# Reshaping a minibinder for a carboxypeptidase regulatory-like domain

A glutamate sits on a β-strand of the target, its negative charge right beside a patch of isoleucine and leucine. The target is a carboxypeptidase regulatory-like domain-containing protein from Planctomycetaceae, and its partner here was a 63-residue helical minibinder. All structures and binding effects below were computed, not measured.

Target sequence: MLKLHSPHTLKWVSLFGLFLAGCSYQPDDMPKIAPVTGVVTLDGQPLPEAEILFQPSSGRASTGMSDENGEYTLLFNRNTYGAKVDDHDVSIITYKQFDQSLSKLTAKVTEGDNVINLELKSKPKTKTR

Starting binder: PEYVPNPTREEAFARIVEFYKEQGASEEDATGFADQYMDQLAGLPAKERYRRFYESRVLKARQ

In silico complex, binder last:
Amino acid sequence: MLKLHSPHTLKWVSLFGLFLAGCSYQPDDMPKIAPVTGVVTLDGQPLPEAEILFQPSSGRASTGMSDENGEYTLLFNRNTYGAKVDDHDVSIITYKQFDQSLSKLTAKVTEGDNVINLELKSKPKTKTR
Amino acid sequence: PEYVPNPTREEAFARIVEFYKEQGASEEDATGFADQYMDQLAGLPAKERYRRFYESRVLKARQ
Repeated sequence: MLKLHSPHTLKWVSLFGLFLAGCSYQPDDMPKIAPVTGVVTLDGQPLPEAEILFQPSSGRASTGMSDENGEYTLLFNRNTYGAKVDDHDVSIITYKQFDQSLSKLTAKVTEGDNVINLELKSKPKTKTR
Repeated sequence: PEYVPNPTREEAFARIVEFYKEQGASEEDATGFADQYMDQLAGLPAKERYRRFYESRVLKARQ
């Protein structure tokens, strides 16, 4: 009488559907974050203590600071390394030069580990001998 | 920028943005740096949040 065709089959389909629905269709305001590391150089020399900003097309930027070997790791927030999977405008600020240098680059962050080396060239600021 | 010993969140944010703009960043980039720094400081007392930024970035940049 009751076995009527619905609950048993739908019950199992529900469990299967649960597998695919949840996380894949979240809003896009927080897309995937991928690790980013690399080396910053100025005229082929490691550039320490440079601040790096990766600005995505939208949403939260990621930042890092290069170490004594010019190596940097991006931080998305205080709990998450990396940057948004997106195209980024990259800005670099250095403090060691008496003349502040701001350099602009672009980079693409993809899924998986990203190693992105940032090769800067000095501008003719004070070229006294 | 001038040190403010106990800024509000809005005051601290504005001072950090000003610092990065003084370093040559656009308003958008300076905001990006400031948002990151404010997030990293979120677990600190209000007085400590700006002081740590000031000592680690502002004073260092003036060397």

In the starting model, the binder's second helix lay across the target's strands and neighbouring loops, with further contacts from helices 1 and 3. Each mutant was made from, and compared with, the incumbent, meaning the best design so far. Mutations always refer to the binder.

## 1. F33D+D35E

F33D+D35E was predicted to bind far worse, leaving the starting design as incumbent. On binder helix 2, F33 had nestled among target E51, I52, L53, T63 and I93, while D35 only grazed target R60. The mutant could not be placed reliably. A carboxylate probably suits this largely nonpolar patch poorly, although the two mutations were not separated.

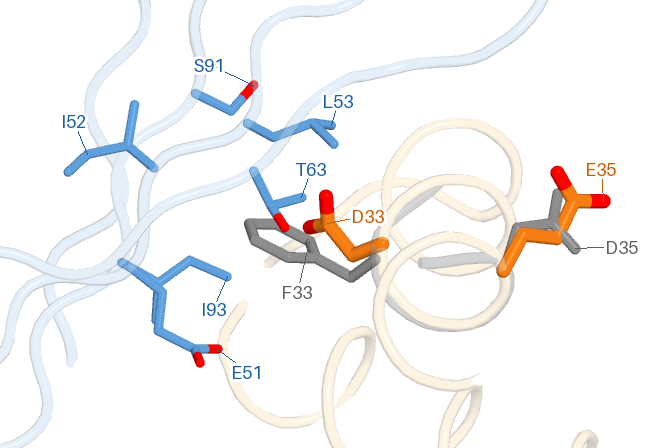
F33D+D35E overlaid on the earlier pose, with old side chains gray, new ones orange, and target residues, including E51, L53 and I93, blue. Each close-up shows one of several predicted models, with close polar atoms joined by dashes; a bond that most other predictions lack is treated as absent in the text.

## 2. F33Y

With F33Y, predicted affinity decreased sharply, and the mutation was dropped. Tyrosine preserves the ring that lay against target L53 and I93, yet no dependable binding mode emerged. The patch may offer neither room nor a hydrogen-bond partner for the added hydroxyl.

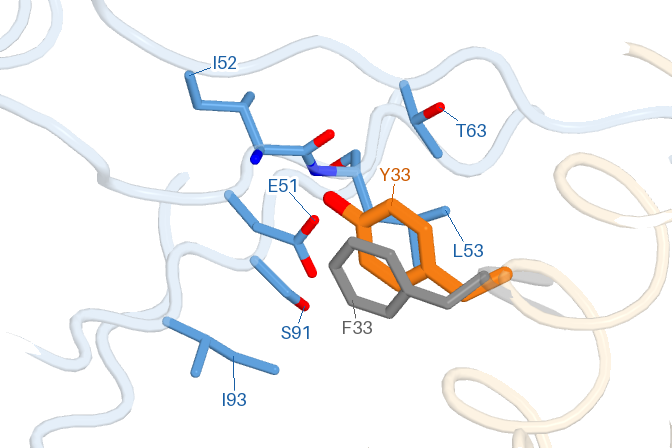
F33Y overlaid on the earlier pose, beside target E51, L53, T63 and I93.

## 3. R49Q

R49Q was predicted to bind better and became the incumbent. Neither arginine nor glutamine at this helix 3 position made a lasting contact with the target. The mutation removed a positive charge, but the contacts do not explain the gain.

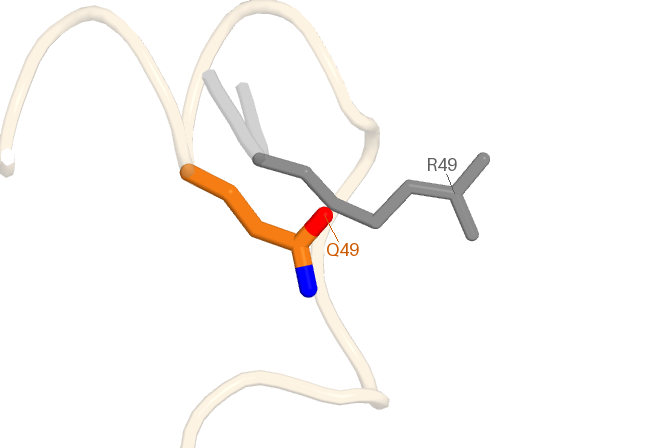
R49Q, with no target residue near enough to be drawn.

## 4. F33A

F33A was predicted to destabilize the complex severely and was discarded. Trimming the side chain to a methyl group removed the ring that reached from target T63 to I93, and the binder's placement became uncertain. Because alanine adds neither charge nor bulk, the loss suggests that the ring's packing itself mattered.

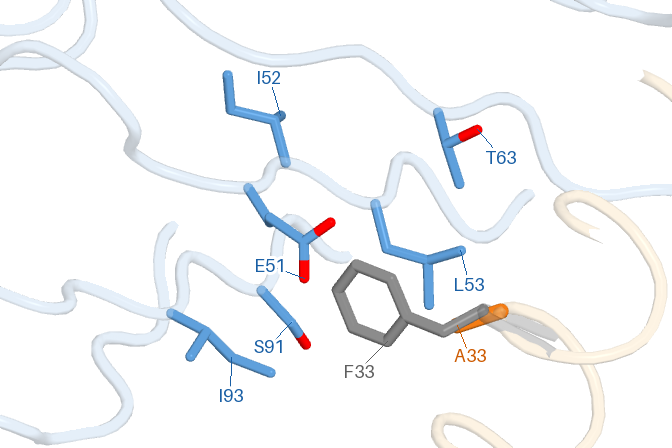
F33A superimposed on the earlier pose, near target I52, L53, T63 and I93.

## 5. Q36L

The Q36L mutant was predicted to bind much more weakly, so the incumbent stood. On binder helix 2, Q36 had hydrogen-bonded to the backbone of target A61 and F76. Leucine rested against target A61, S62 and T63, and binder F33 gained contact with target S91. That packing apparently could not replace the hydrogen bonds, which a hydrocarbon side chain cannot make.

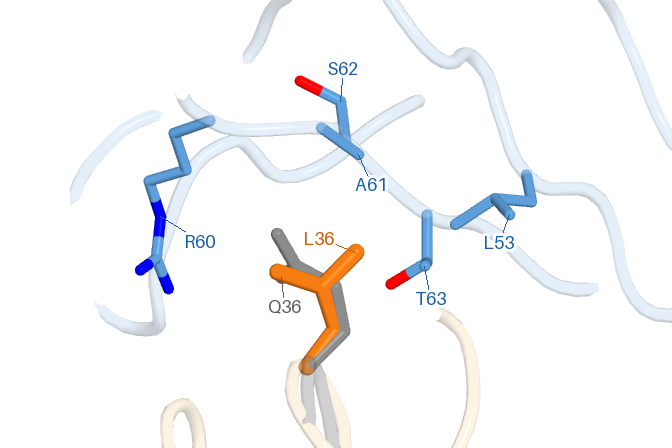
Q36L near target A61, S62 and T63, with the old binder overlaid on the new pose.

## 6. R62K

R62K left predicted affinity essentially unchanged and was not adopted. Near the end of binder helix 3, neither residue engaged the target consistently. A neutral result is unsurprising for a swap that preserves charge outside the main contact area.

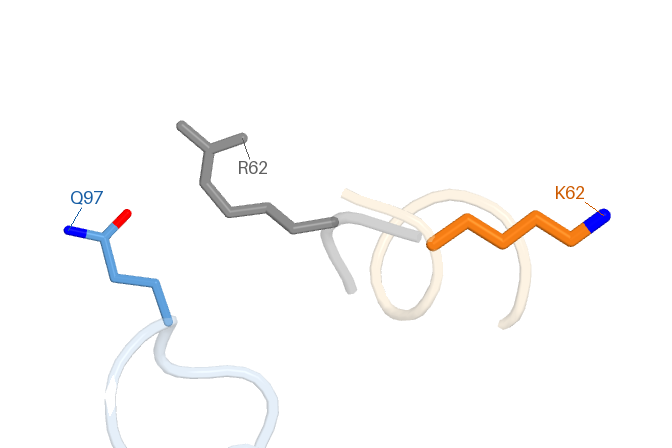
R62K shown with target Q97.

## 7. R57V

Predicted affinity fell steeply with R57V, and arginine was retained. From binder helix 3, R57 had formed a salt bridge with target E51 and touched target M65. Valine only brushed target E51 and Y95. Both reach and positive charge were lost, probably leaving the glutamate less well compensated at the interface.

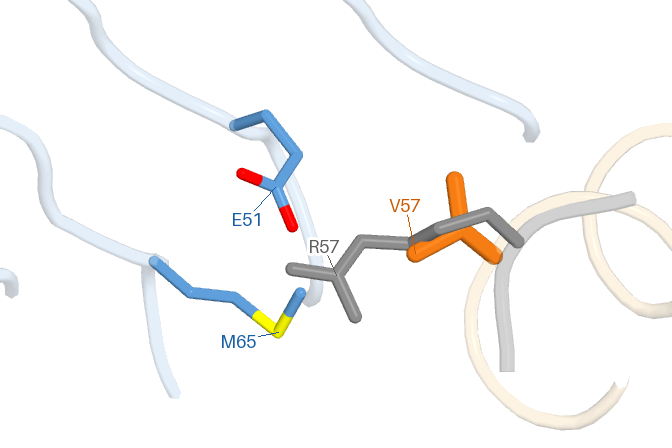
R57V beside target E51 and M65.

## 8. Q23R+E28K

Q23R+E28K was predicted to bind more tightly, and both mutations joined R49Q in the incumbent. On binder helix 1, Q23 had contacted target I93 and hydrogen-bonded to target Q100. Arginine lay along target I93 and Y95 and bonded to the backbone of T94 and Y95. On helix 2, binder K28 met target Q55 more fully than glutamate had.

Long basic side chains can pack with their stems while keeping their tips available for polar partners. That may have helped here, but the credit cannot be assigned to either mutation alone.

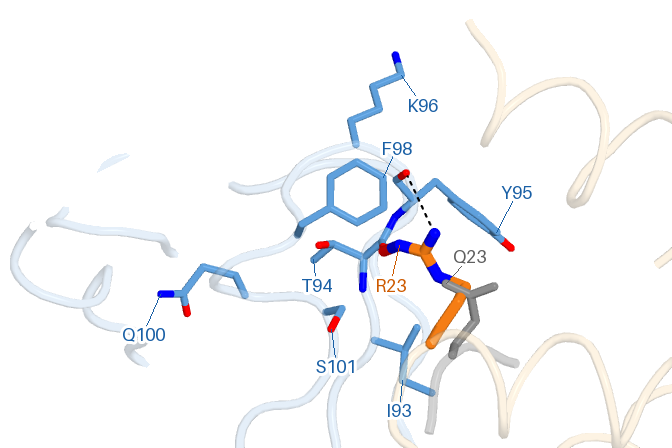
Q23R among target residues including I93, T94, Y95 and Q100.

## 9. R23Q+R57T

R23Q+R57T was predicted to destabilize the complex greatly, and neither mutation was kept. Binder Q23 still touched target I93 but lacked arginine's backbone hydrogen bonds. Binder T57 lost the salt bridge to target E51 and the hydrogen bond that R57 made to target Y95 in this incumbent. The result echoes R57V, though both changes may have contributed.

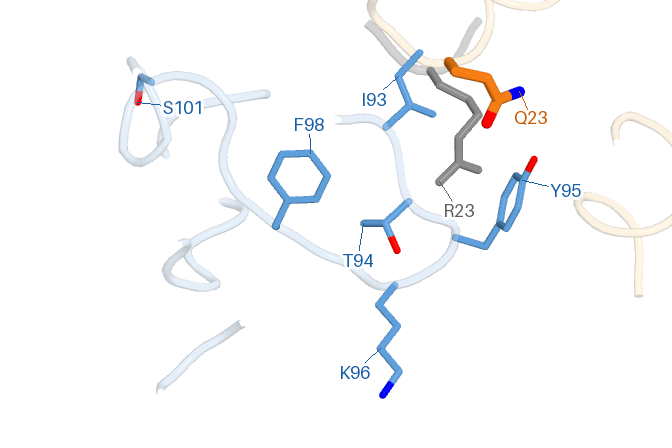
R23Q next to target I93, T94 and Y95.

## 10. K28H

K28H was predicted to bind worse, so lysine stayed. Both side chains leaned against target Q55, and the contacts therefore offer no clear explanation. Histidine is shorter, less flexible and usually uncharged, any of which might matter here.

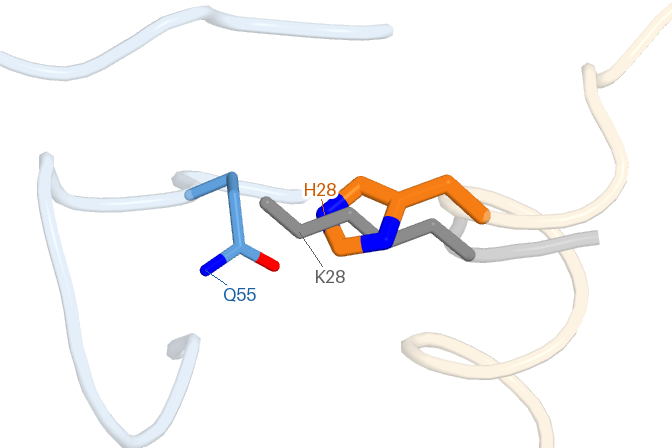
K28H alongside target Q55.

## 11. G24F

G24F brought a large decrease in predicted affinity and was rejected. Glycine, in the binder loop after helix 1, had no persistent target contact, whereas phenylalanine reached target S91, I93 and L102. Those added contacts do not explain the loss. The turn may need a backbone shape that glycine adopts easily, or the ring may crowd its neighbours.

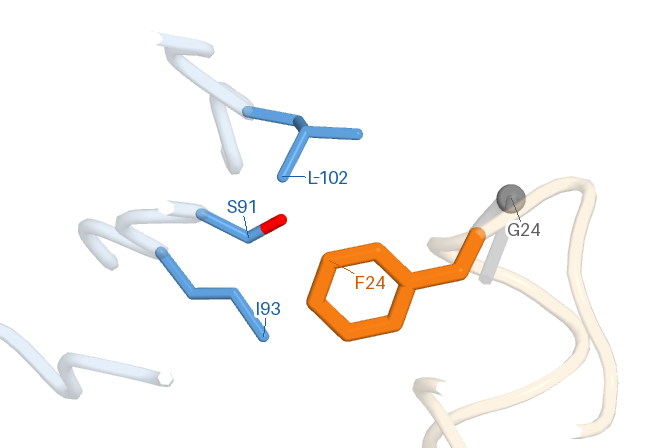
G24F near target S91, I93 and L102, with the old binder superimposed on the new pose.

## 12. Q36N

Predicted affinity increased with Q36N, which was carried forward alongside R49Q, Q23R and E28K. Asparagine kept the contact with target T63 and the hydrogen bond to the backbone of target A61. It gave up the bond to target F76 but formed new ones to target R60 and T63. Unlike leucine, it preserved the amide, and a side chain shorter by one carbon seems to have positioned that group better.

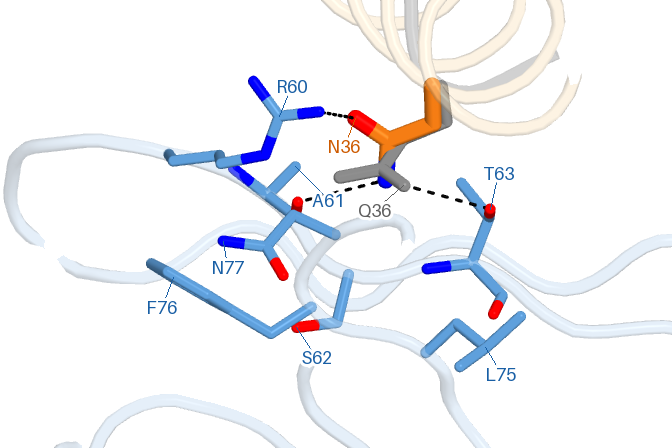
Q36N with nearby target residues, including R60, A61, T63 and F76.

## 13. F19N+D39Y

F19N+D39Y was predicted to bind far more weakly and was set aside. Binder position 19, on helix 1, had no stable target contact in either incumbent or mutant. On helix 2, binder D39 had made a salt bridge with target R60 and a hydrogen bond to the backbone of target R78. Tyrosine merely rested against target R60 and N77.

Binder N36 also lost its bond to target R60, while new contacts included a salt bridge from binder R23 to target E51. Disruption of the polar network is a plausible cause, but F19N could also have weakened the binder's own fold.

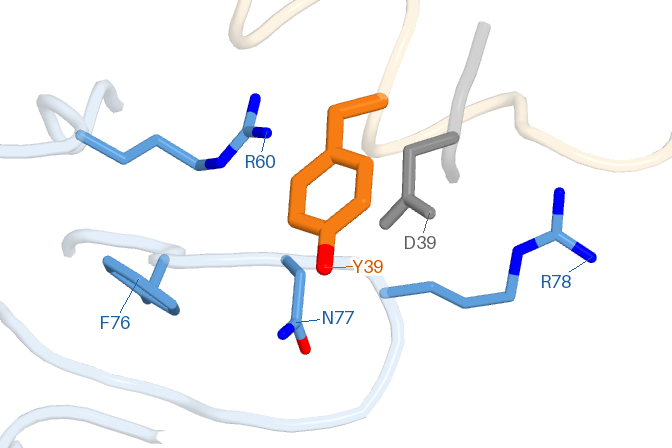
D39Y beside target R60, F76, N77 and R78.

## 14. F33V+A42Q

For F33V+A42Q, predicted affinity dropped markedly, and the incumbent was unchanged. Of the phenylalanine's target partners, valine retained only L53. In the loop after binder helix 2, Q42 made a backbone hydrogen bond to target R78, which alanine had simply touched.

The binder shifted, bringing its Q40 to target R60 and T63 while its R23 left target I93 and its K28 and D29 left target Q55. Valine is hydrophobic but was probably too small to fill the patch, although A42Q may share responsibility.

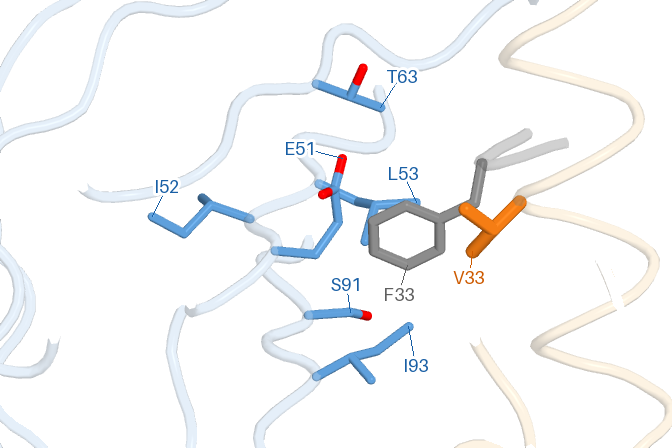
F33V facing target residues including E51, L53, T63 and I93.

## 15. D29N+F33K

D29N+F33K was predicted to bind much worse and went no further. On binder helix 2, D29 had touched target L53 and hydrogen-bonded to target Q55 and S91. No trustworthy arrangement was found for the mutant, so its contacts are unknown. Putting charged lysine in place of the ring could account for the loss, leaving the effect of D29N unresolved.

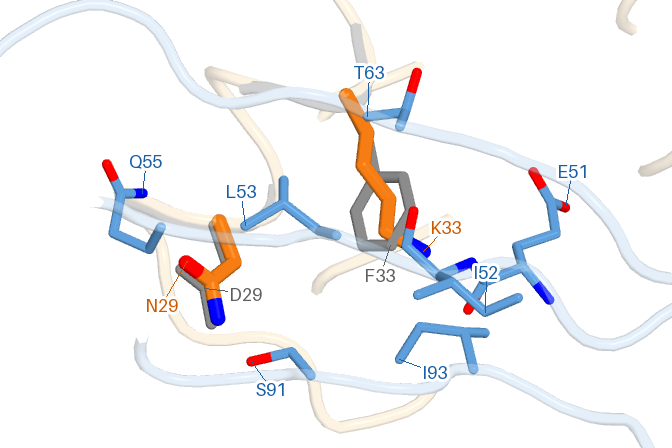
D29N+F33K overlaid on the earlier pose, near target L53, Q55, S91 and I93.

## 16. G32S+N36Y

A strong destabilization of the complex was predicted for G32S+N36Y, which was not retained. On binder helix 2, serine pressed against target L53, which glycine had only skimmed. Tyrosine contacted target T63 and L75 but lost asparagine's hydrogen bonds, and binder D29 no longer bonded to target Q55. As with Q36L, packing seemed a poor substitute for the amide's bonds, though added bulk at position 32 may also have hurt.

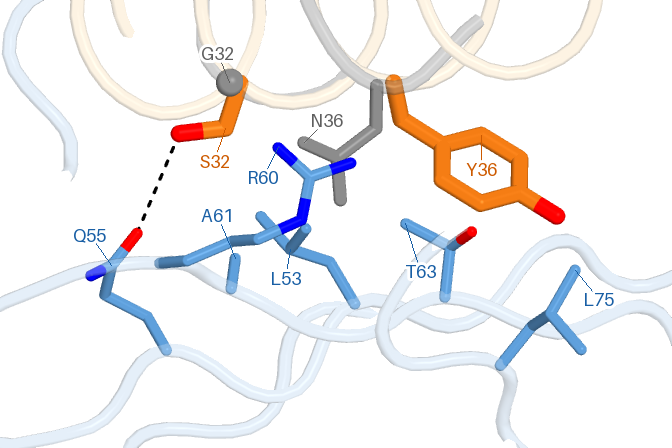
G32S+N36Y near target L53, R60, T63 and L75, with the old binder overlaid on the new pose.

## 17. D29I+R57Q

D29I+R57Q was predicted to bind far more weakly than the incumbent, which remained in place. Isoleucine touched target L53 and S91 but could not reproduce aspartate's hydrogen bonds. Binder Q57 bonded to target Y95 instead of pairing with target E51. Elsewhere, binder N36 lost its bond to target R60, and binder A42 parted from target R78. Each mutation removed a polar pairing, so either or both could be responsible.

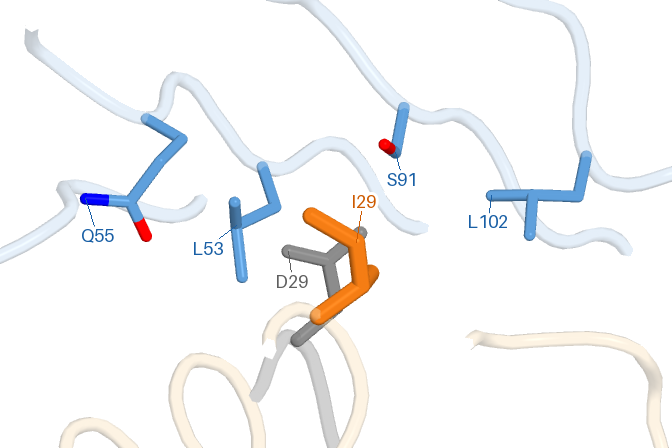
D29I beside target L53, Q55, S91 and L102.

## 18. G32A+D39S

Predicted affinity decreased with G32A+D39S, and neither mutation was adopted. Binder A32 made fuller contact with target L53 than glycine had. Binder S39 hydrogen-bonded to target R60 but lost the salt bridge and the contacts with target R78. A neutral hydroxyl is probably a weaker partner for arginine than a carboxylate is, although alanine's effect was not isolated.

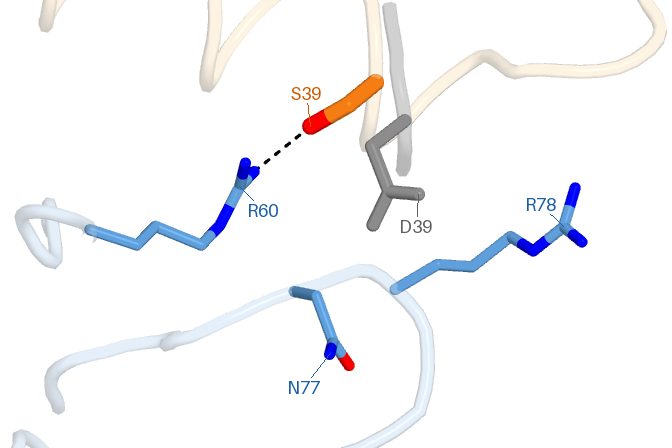
D39S with target R60, N77 and R78.

## The final design

The best design overall was mutant 12, carrying Q23R+E28K+Q36N+R49Q. It was predicted to bind far better than the starting binder, and its interface was modelled with confidence.

Final binder: PEYVPNPTREEAFARIVEFYKERGASEKDATGFADNYMDQLAGLPAKEQYRRFYESRVLKARQ

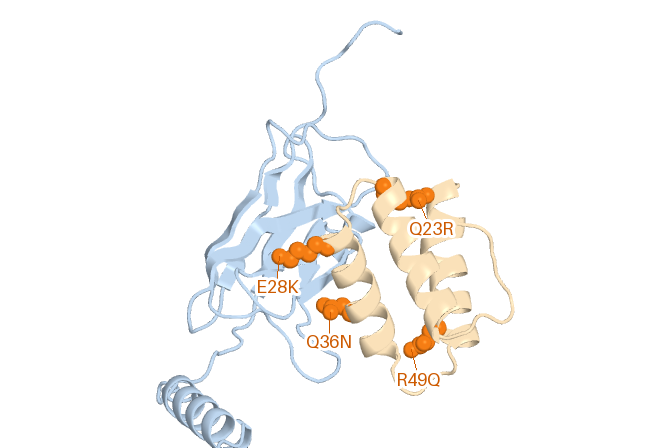
The whole final complex, with the target pale blue, the binder pale orange and side chains that differ from the start as orange spheres.

## What this target wants from a binder

The predictions favor phenylalanine at binder position 33, seated among target E51, I52, L53, T63 and I93. Around it they favor well-matched polar groups: asparagine at 36 for target R60, T63 and the A61 backbone, and arginine at 57 for target E51. Aspartate appears suitable at 29, facing target Q55 and S91, and at 39, facing target R60 and R78, although that evidence comes only from double mutants.

Binder R23 and K28, against target I93 and Q55 respectively, were favored as a pair, and binder Q49 helped without an evident contact. Binder Y20 bonded to target E51 and binder K60 paired with target E49, but neither was varied.

The predictions argue against replacing binder F33, even with tyrosine, removing the amide at 36, putting a short neutral residue at 57, or placing a large ring at loop position 24. Extra nonpolar contact was repeatedly accompanied by lower predicted affinity when hydrogen bonds or salt bridges were lost in exchange.